Designing a nanobody against a DUF1918 domain-containing protein

Target, a DUF1918 domain-containing protein from the Terrabacteria group: MARFSKGQRVRATSGREGVITFVALPATISLSPLTVGETRSAFVQGYVVRFDGDDKPQDVRERELEAV

Starting nanobody: QVQLVETGGGLVQAGGSLRLSCAASGRTFSSYSVAWFRQAPGTEREFVALINSRRILLYADSVKGRFVISRDNDKNMAYLQMNSLKSEDTAIYYCGAASSSSIFFLQREEVYDYWGQGTQVTVSS

The predicted pose of the binder on its target:
Amino acid sequence: MARFSKGQRVRATSGREGVITFVALPATISLSPLTVGETRSAFVQGYVVRFDGDDKPQDVRERELEAV
Amino acid sequence: QVQLVETGGGLVQAGGSLRLSCAASGRTFSSYSVAWFRQAPGTEREFVALINSRRILLYADSVKGRFVISRDNDKNMAYLQMNSLKSEDTAIYYCGAASSSSIFFLQREEVYDYWGQGTQVTVSS
């Protein structure tokens, strides 16, 4: 269950503040395809955030954010 | 300015495997993010898997562990290896390309600038 909603103001671990513009579906991130075997992957809740002063939104993972 | 053609669809038994190919023509395929979406009758186009231009992969929960996306930039190809197929996987599969690298925005079909015509995958039980 996502902790933040579209339109919510958040602060990144960098200290920068911004607004959630998109709440991603939960999904699995992986590196590029590798040979058969153990591959590192992670289930993530992602967001797109428009940080104050920036004109381009950025991908941010949930654990990098807190509510303001 | 990018044209995409999907191949490899067909009829397959449940539990089987199928490999889809997406052939791109045009400029600088390597700078695009590539994704597979699918659409069953009466539904919206659904995200399946993507590989962005920086080779980060994202999979929908419904296909994780069964499907593998890959790309070959030298051949302007992307692939979807589909294993352990289920009847729920029956759909038209579309290959899409986008200039964005945002793996989270790329879950949305509206972000994609180019689409192929689709290839039908039918999984019989």

The site is a patch of target strands and an adjoining loop. At the start, the nanobody's CDR2 lies along target A27 to S30, while its CDR3 covers target F22, A24, L25 and V48 and hydrogen-bonds to target D59. Every structure and outcome here is predicted, and none comes from measurement.

Numbering is sequential along each chain, not by an antibody scheme, and residues belong to the nanobody unless marked as the target's. Each variant is compared with the parent sequence, the best design up to that point.

Problem: How does R55->V + F105->M, in CDR2 and CDR3, fare?

Solution: It ranks about the same, so the parent sequence stays. Position 55 makes no lasting contact with either side chain. F105 rests against target F22 and V48, while methionine, also nonpolar, keeps only V48.

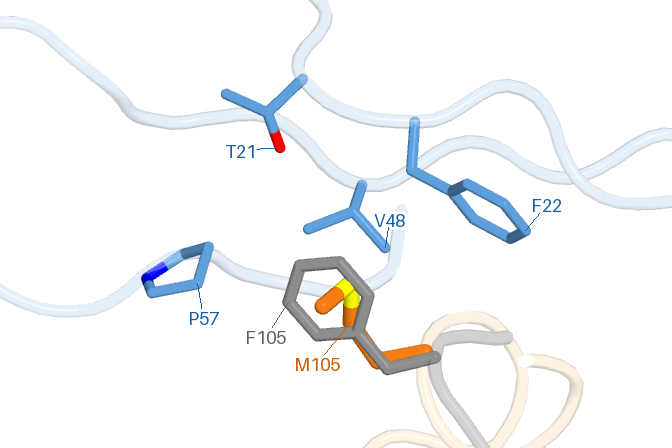
F105->M, with the old side chain gray, the new one orange, and target T21, F22, V48 and P57 blue. In every panel, a dashed line is a polar contact in that particular model; a bond that most other predictions lack is treated as absent in the text.

Problem: What does F104->I do in CDR3?

Solution: The predicted effect is neutral, and the mutation is not kept. Isoleucine retains target A24, G46 and D59 but exchanges F22 and V44 for Y47. The nanobody shifts, bringing framework F47 against target L25 and F105 against target Q58 and D59. CDR2 meanwhile loses its backbone hydrogen bonds to target T28 and S30, and L58 leaves target I29. These changes may cancel out.

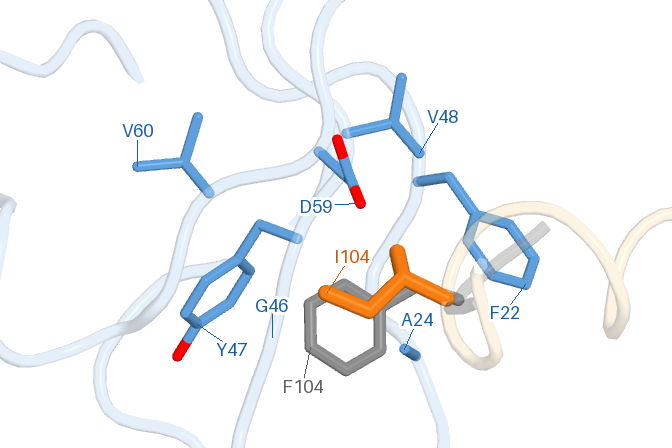
F104->I among target F22, A24, G46, Y47 and D59.

Problem: What follows from adding a negative charge to CDR3 with S101->D?

Solution: The variant ranks better and becomes the parent sequence. Serine and aspartate both only graze target D59, so the contacts do not explain the gain.

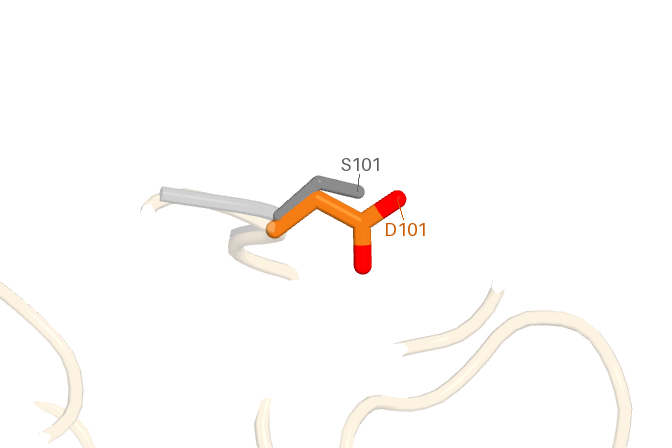
S101->D, with no target residue near enough to draw.

Problem: With D101 in place, how does F104->I fare?

Solution: This time it ranks worse and is dropped. The parent's F104 lies against target A24, V44, G46 and D59, whereas the variant cannot be placed reliably. The effect of a mutation can evidently depend on the surrounding sequence.

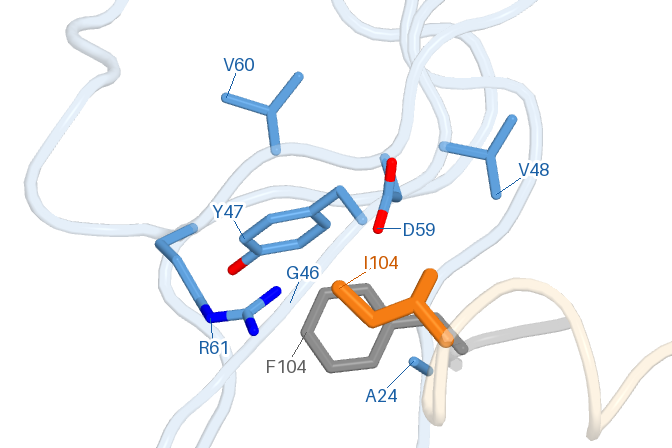
F104->I near target A24, G46, Y47, V48 and D59.

Problem: What is the effect of S102->H + F105->T + Q107->E, all in CDR3?

Solution: It is a large predicted loss. In the parent sequence, S102 hydrogen-bonds to target D59, F105 covers target F22 and V48, and Q107 hydrogen-bonds to the backbone of target L25. The variant has no dependable pose. Threonine offers less nonpolar surface and glutamate lacks glutamine's amide donor, but no single mutation can be blamed.

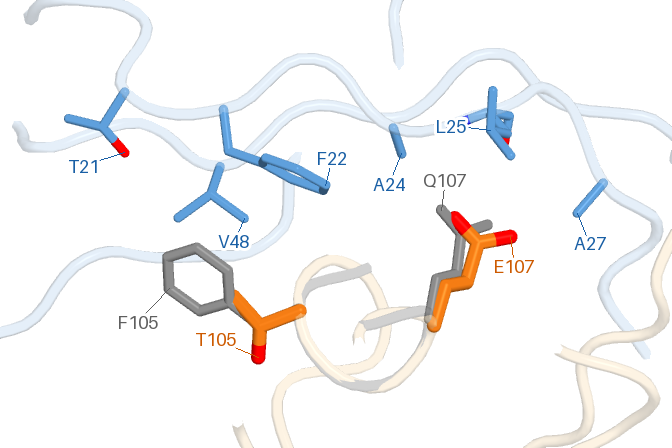
F105->T + Q107->E overlaid on the parent's pose, near target F22, A24, L25 and V48.

Problem: How does a flexible side chain, F104->M, compare with the ring?

Solution: It ranks far worse. The ring's contacts with target A24, V44, G46 and D59 give way to an uncertain placement. Since methionine is also hydrophobic, shape or rigidity probably matters here too.

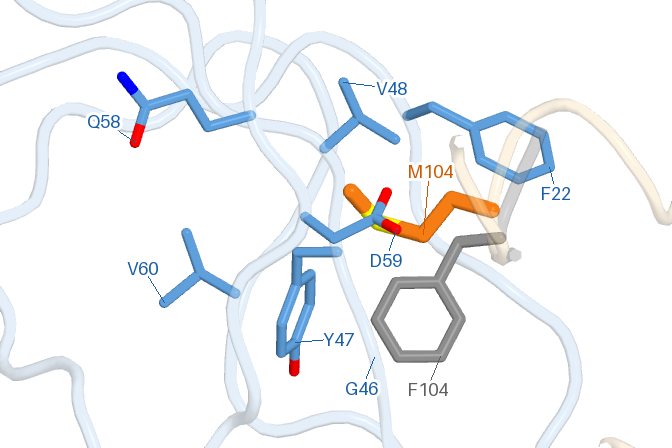
F104->M overlaid on the parent's pose, near target F22, G46, Y47 and D59.

Problem: What happens next door, with I103->F?

Solution: The predicted effect is negative. I103 sits against target I29 and has a backbone hydrogen bond with target D59. The variant's position is unresolved, perhaps because the larger ring fits this space poorly.

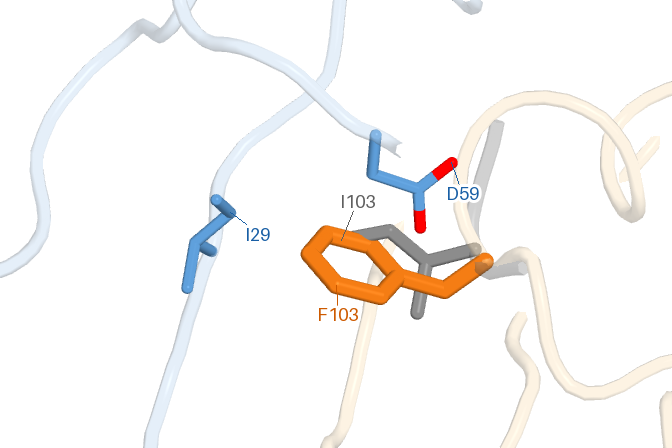
I103->F beside target I29 and D59.

Problem: How do the aromatic exchanges Y59->W + F104->Y, in CDR2 and CDR3, fare?

Solution: Together they rank worse, and no trustworthy pose emerges. The parent's Y59 pairs its backbone with that of target T28, and F104 lies over target A24 and G46. Tryptophan's bulk or tyrosine's hydroxyl could interfere, but their effects cannot be separated.

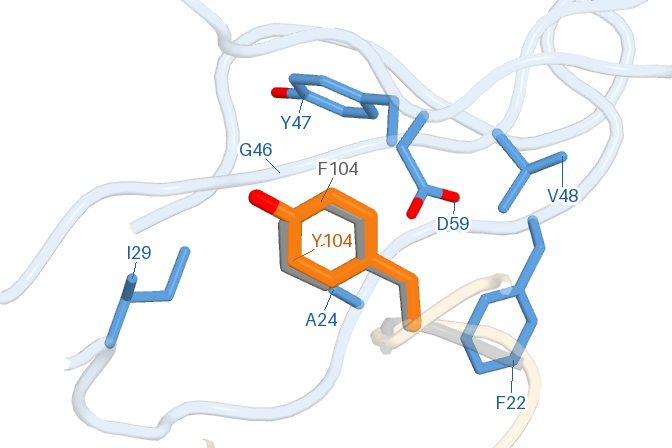
F104->Y near target F22, A24, G46, Y47 and D59.

Problem: What does F104->I + R108->L + V111->S do in CDR3?

Solution: It brings a predicted gain, and all three mutations enter the parent sequence. I104 touches target A24, G46, Y47 and D59. L108 lies against target F22 as arginine did, and position 111 still has no stable contact. The pose shifts: F47 meets target L25 and F105 reaches target P57 and Q58, while L57 loses its packing and backbone bond with target S30, and L58 leaves target I29.

Leucine may suit the target's aromatic ring better than a charged side chain does. F104->I alone gave no gain, so one or both companion mutations seem necessary, though neither is isolated.

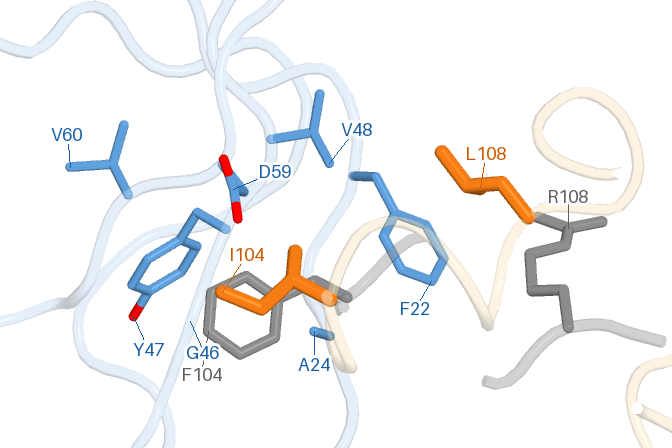
F104->I + R108->L near target F22, A24, G46, Y47 and D59.

Problem: In this pose, what is the effect of the polar mutation F105->N?

Solution: The variant ranks worse. F105 spans target V48, P57, Q58 and D59, while asparagine contacts only D59, forming a hydrogen bond to it. That bond apparently does not repay the loss of broad packing.

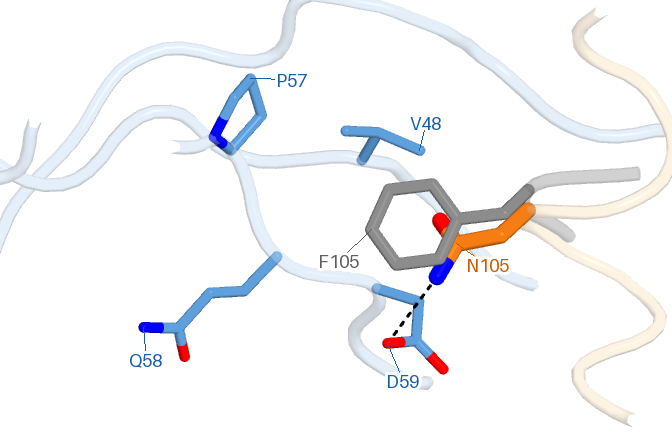
F105->N beside target V48, P57, Q58 and D59.

Problem: How does Y59->I + I104->S + F105->V, spanning CDR2 and CDR3, fare?

Solution: The predicted effect is strongly negative. Y59 now only brushes target L25, but I104 and F105 cover the surface around target G46, Y47, V48 and D59. Shrinking both plausibly explains why the variant finds no reliable placement, although the three mutations are not tested apart.

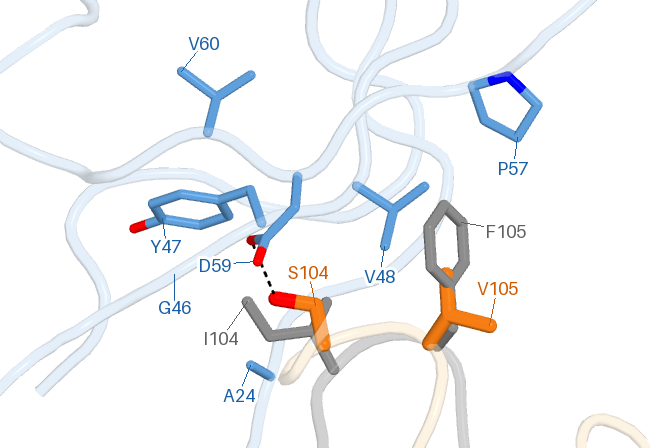
I104->S + F105->V near target A24, G46, Y47, V48 and D59.

Problem: What happens when I56->D puts a carboxylate in CDR2?

Solution: It ranks better and is carried forward. I56 has no persistent contact in the parent sequence, whereas aspartate lies against target I29 and hydrogen-bonds to both the backbone and side chain of target S30. The backbone NH and hydroxyl of a serine are natural partners for a carboxylate, and this anchor seems to outweigh F105 losing target P57.

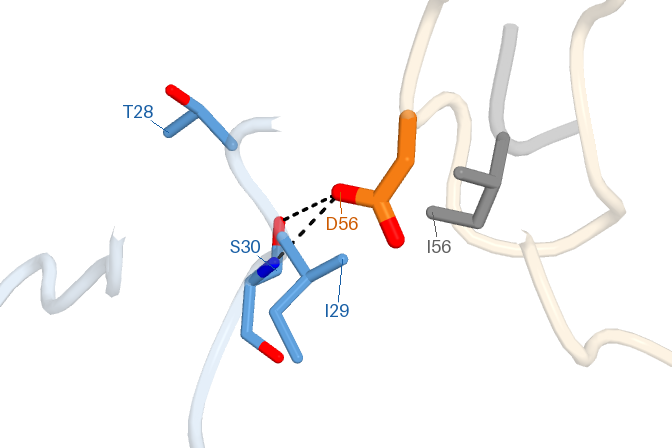
I56->D beside target T28, I29 and S30.

Problem: What does L57->A + Y59->P do in CDR2?

Solution: The predicted effect is positive, and both mutations join the parent sequence. Before and after, position 57 has no lasting contact and position 59 only skims target L25. The contacts leave this gain unexplained.

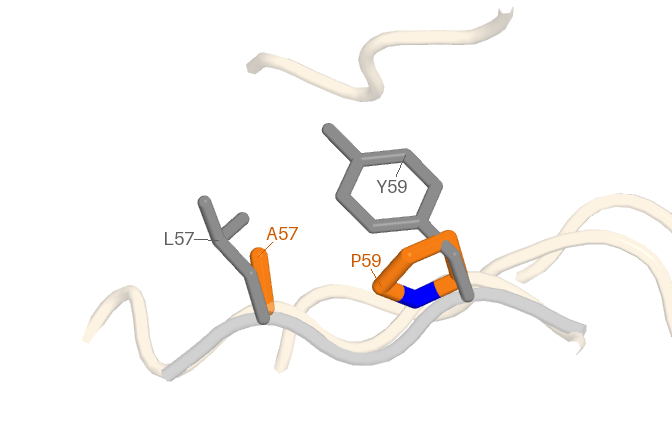
L57->A + Y59->P, with no target residue close enough to show.

Problem: Does S100->T in CDR3 change the ranking?

Solution: Not appreciably, so S100 stays. Neither serine nor threonine, with its extra methyl group, steadily engages the target.

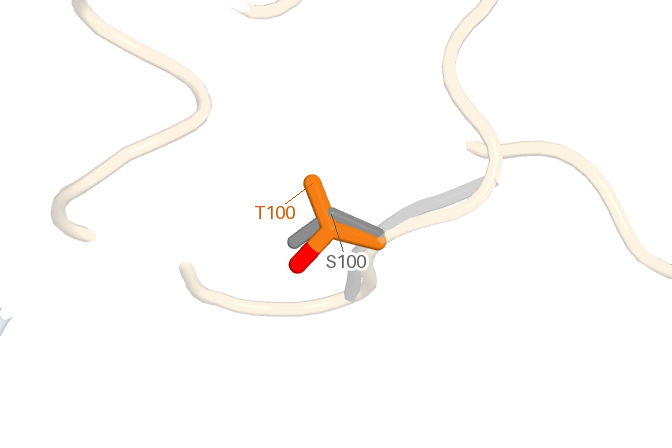
S100->T, with no target residue within drawing range.

Problem: How does V34->M in CDR1 fare?

Solution: It ranks about level with the parent sequence and is not adopted. The longer methionine, like valine, makes no stable target contact.

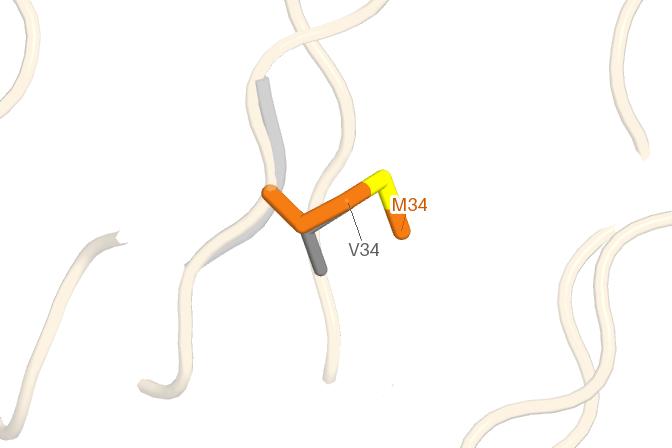
V34->M, with no target residue near enough to appear.

Problem: What comes of adding a positive charge to CDR3 with S99->K?

Solution: The predicted effect is neutral, and S99 remains. Despite its reach, lysine finds no consistent partner on the target, and neither does serine.

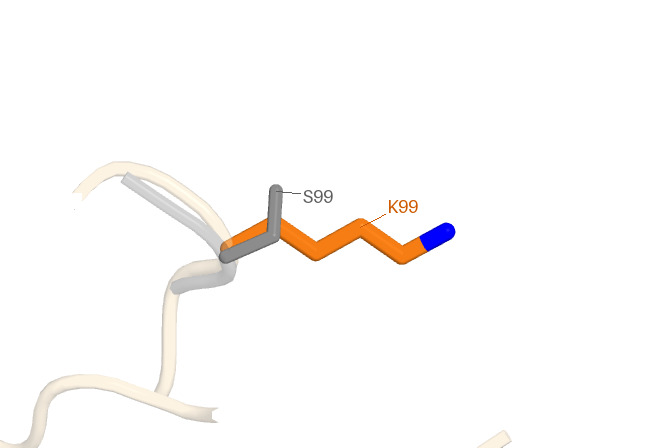
S99->K, with no target residue close enough to draw.

Problem: What is the effect of exchanging isomers in CDR2 with L58->I?

Solution: The result is a predicted loss. Leucine contacts target A27, and isoleucine adds target L25, while I103 trades target A27 for V44. Branching nearer the backbone may disturb neighbouring packing, so an added contact need not be an improvement.

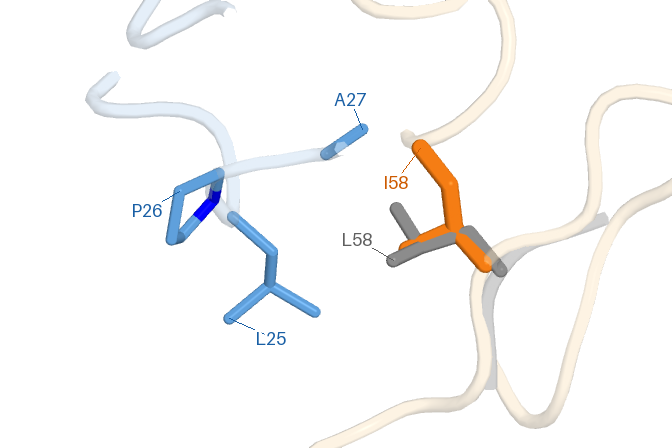
L58->I beside target L25, P26 and A27.

Problem: How does the acidic mutation F105->D fare in CDR3?

Solution: It ranks far worse. F105 covers target V48, Q58 and D59, and the variant has no convincing pose. Aspartate removes the ring's packing surface and may also repel target D59, which would fit a larger loss than with asparagine.

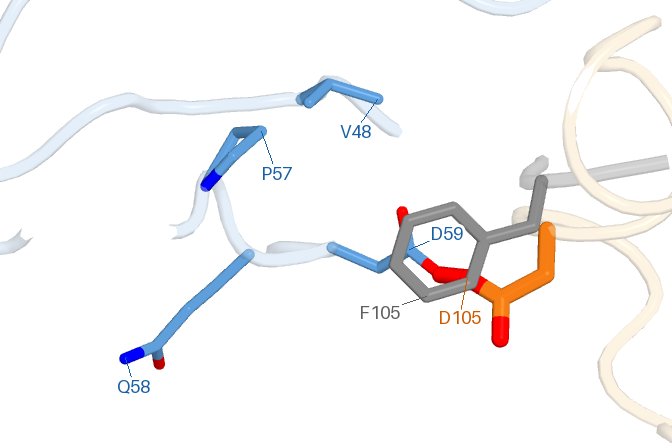
F105->D beside target V48, P57, Q58 and D59.

The best design overall: QVQLVETGGGLVQAGGSLRLSCAASGRTFSSYSVAWFRQAPGTEREFVALINSRRDALPADSVKGRFVISRDNDKNMAYLQMNSLKSEDTAIYYCGAASSDSIIFLQLEESYDYWGQGTQVTVSS

It carries I56->D + L57->A + Y59->P + S101->D + F104->I + R108->L + V111->S. It ranks far better than the starting nanobody, and its interface is predicted with confidence.

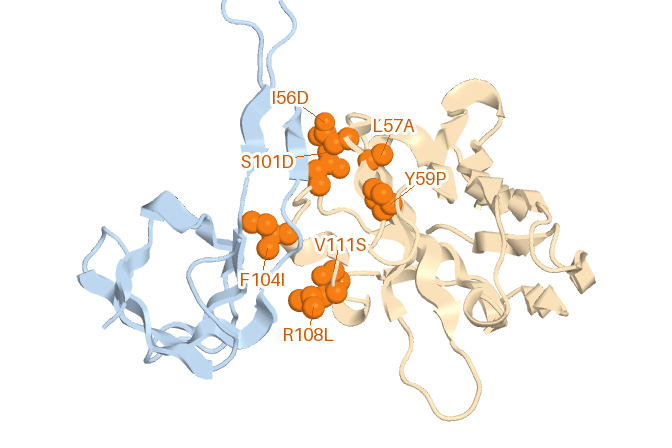
The final complex, with the target pale blue, the nanobody pale orange, and side chains that differ from the start as orange spheres.

The predictions favor a binder with a largely hydrophobic CDR3 face: I103 on target A27 and I29, I104 on target A24, G46 and Y47, an aromatic F105 across target V48, Q58 and D59, and L108 on target F22. Isoleucine at 104 is favored only in combination with L108 and S111. L58 on target A27 and framework F47 on target L25 extend this surface. Polar anchors surround it, with D56 bonding to target S30, S102 to target D59, and Q107 to the backbone of target L25. D101 and the A57 and P59 pair are also favored, for reasons the contacts do not reveal.

The predictions argue against small polar or acidic side chains at 105, methionine at 104, phenylalanine at 103, isoleucine at 58, and the combination that shrinks 104 and 105 together.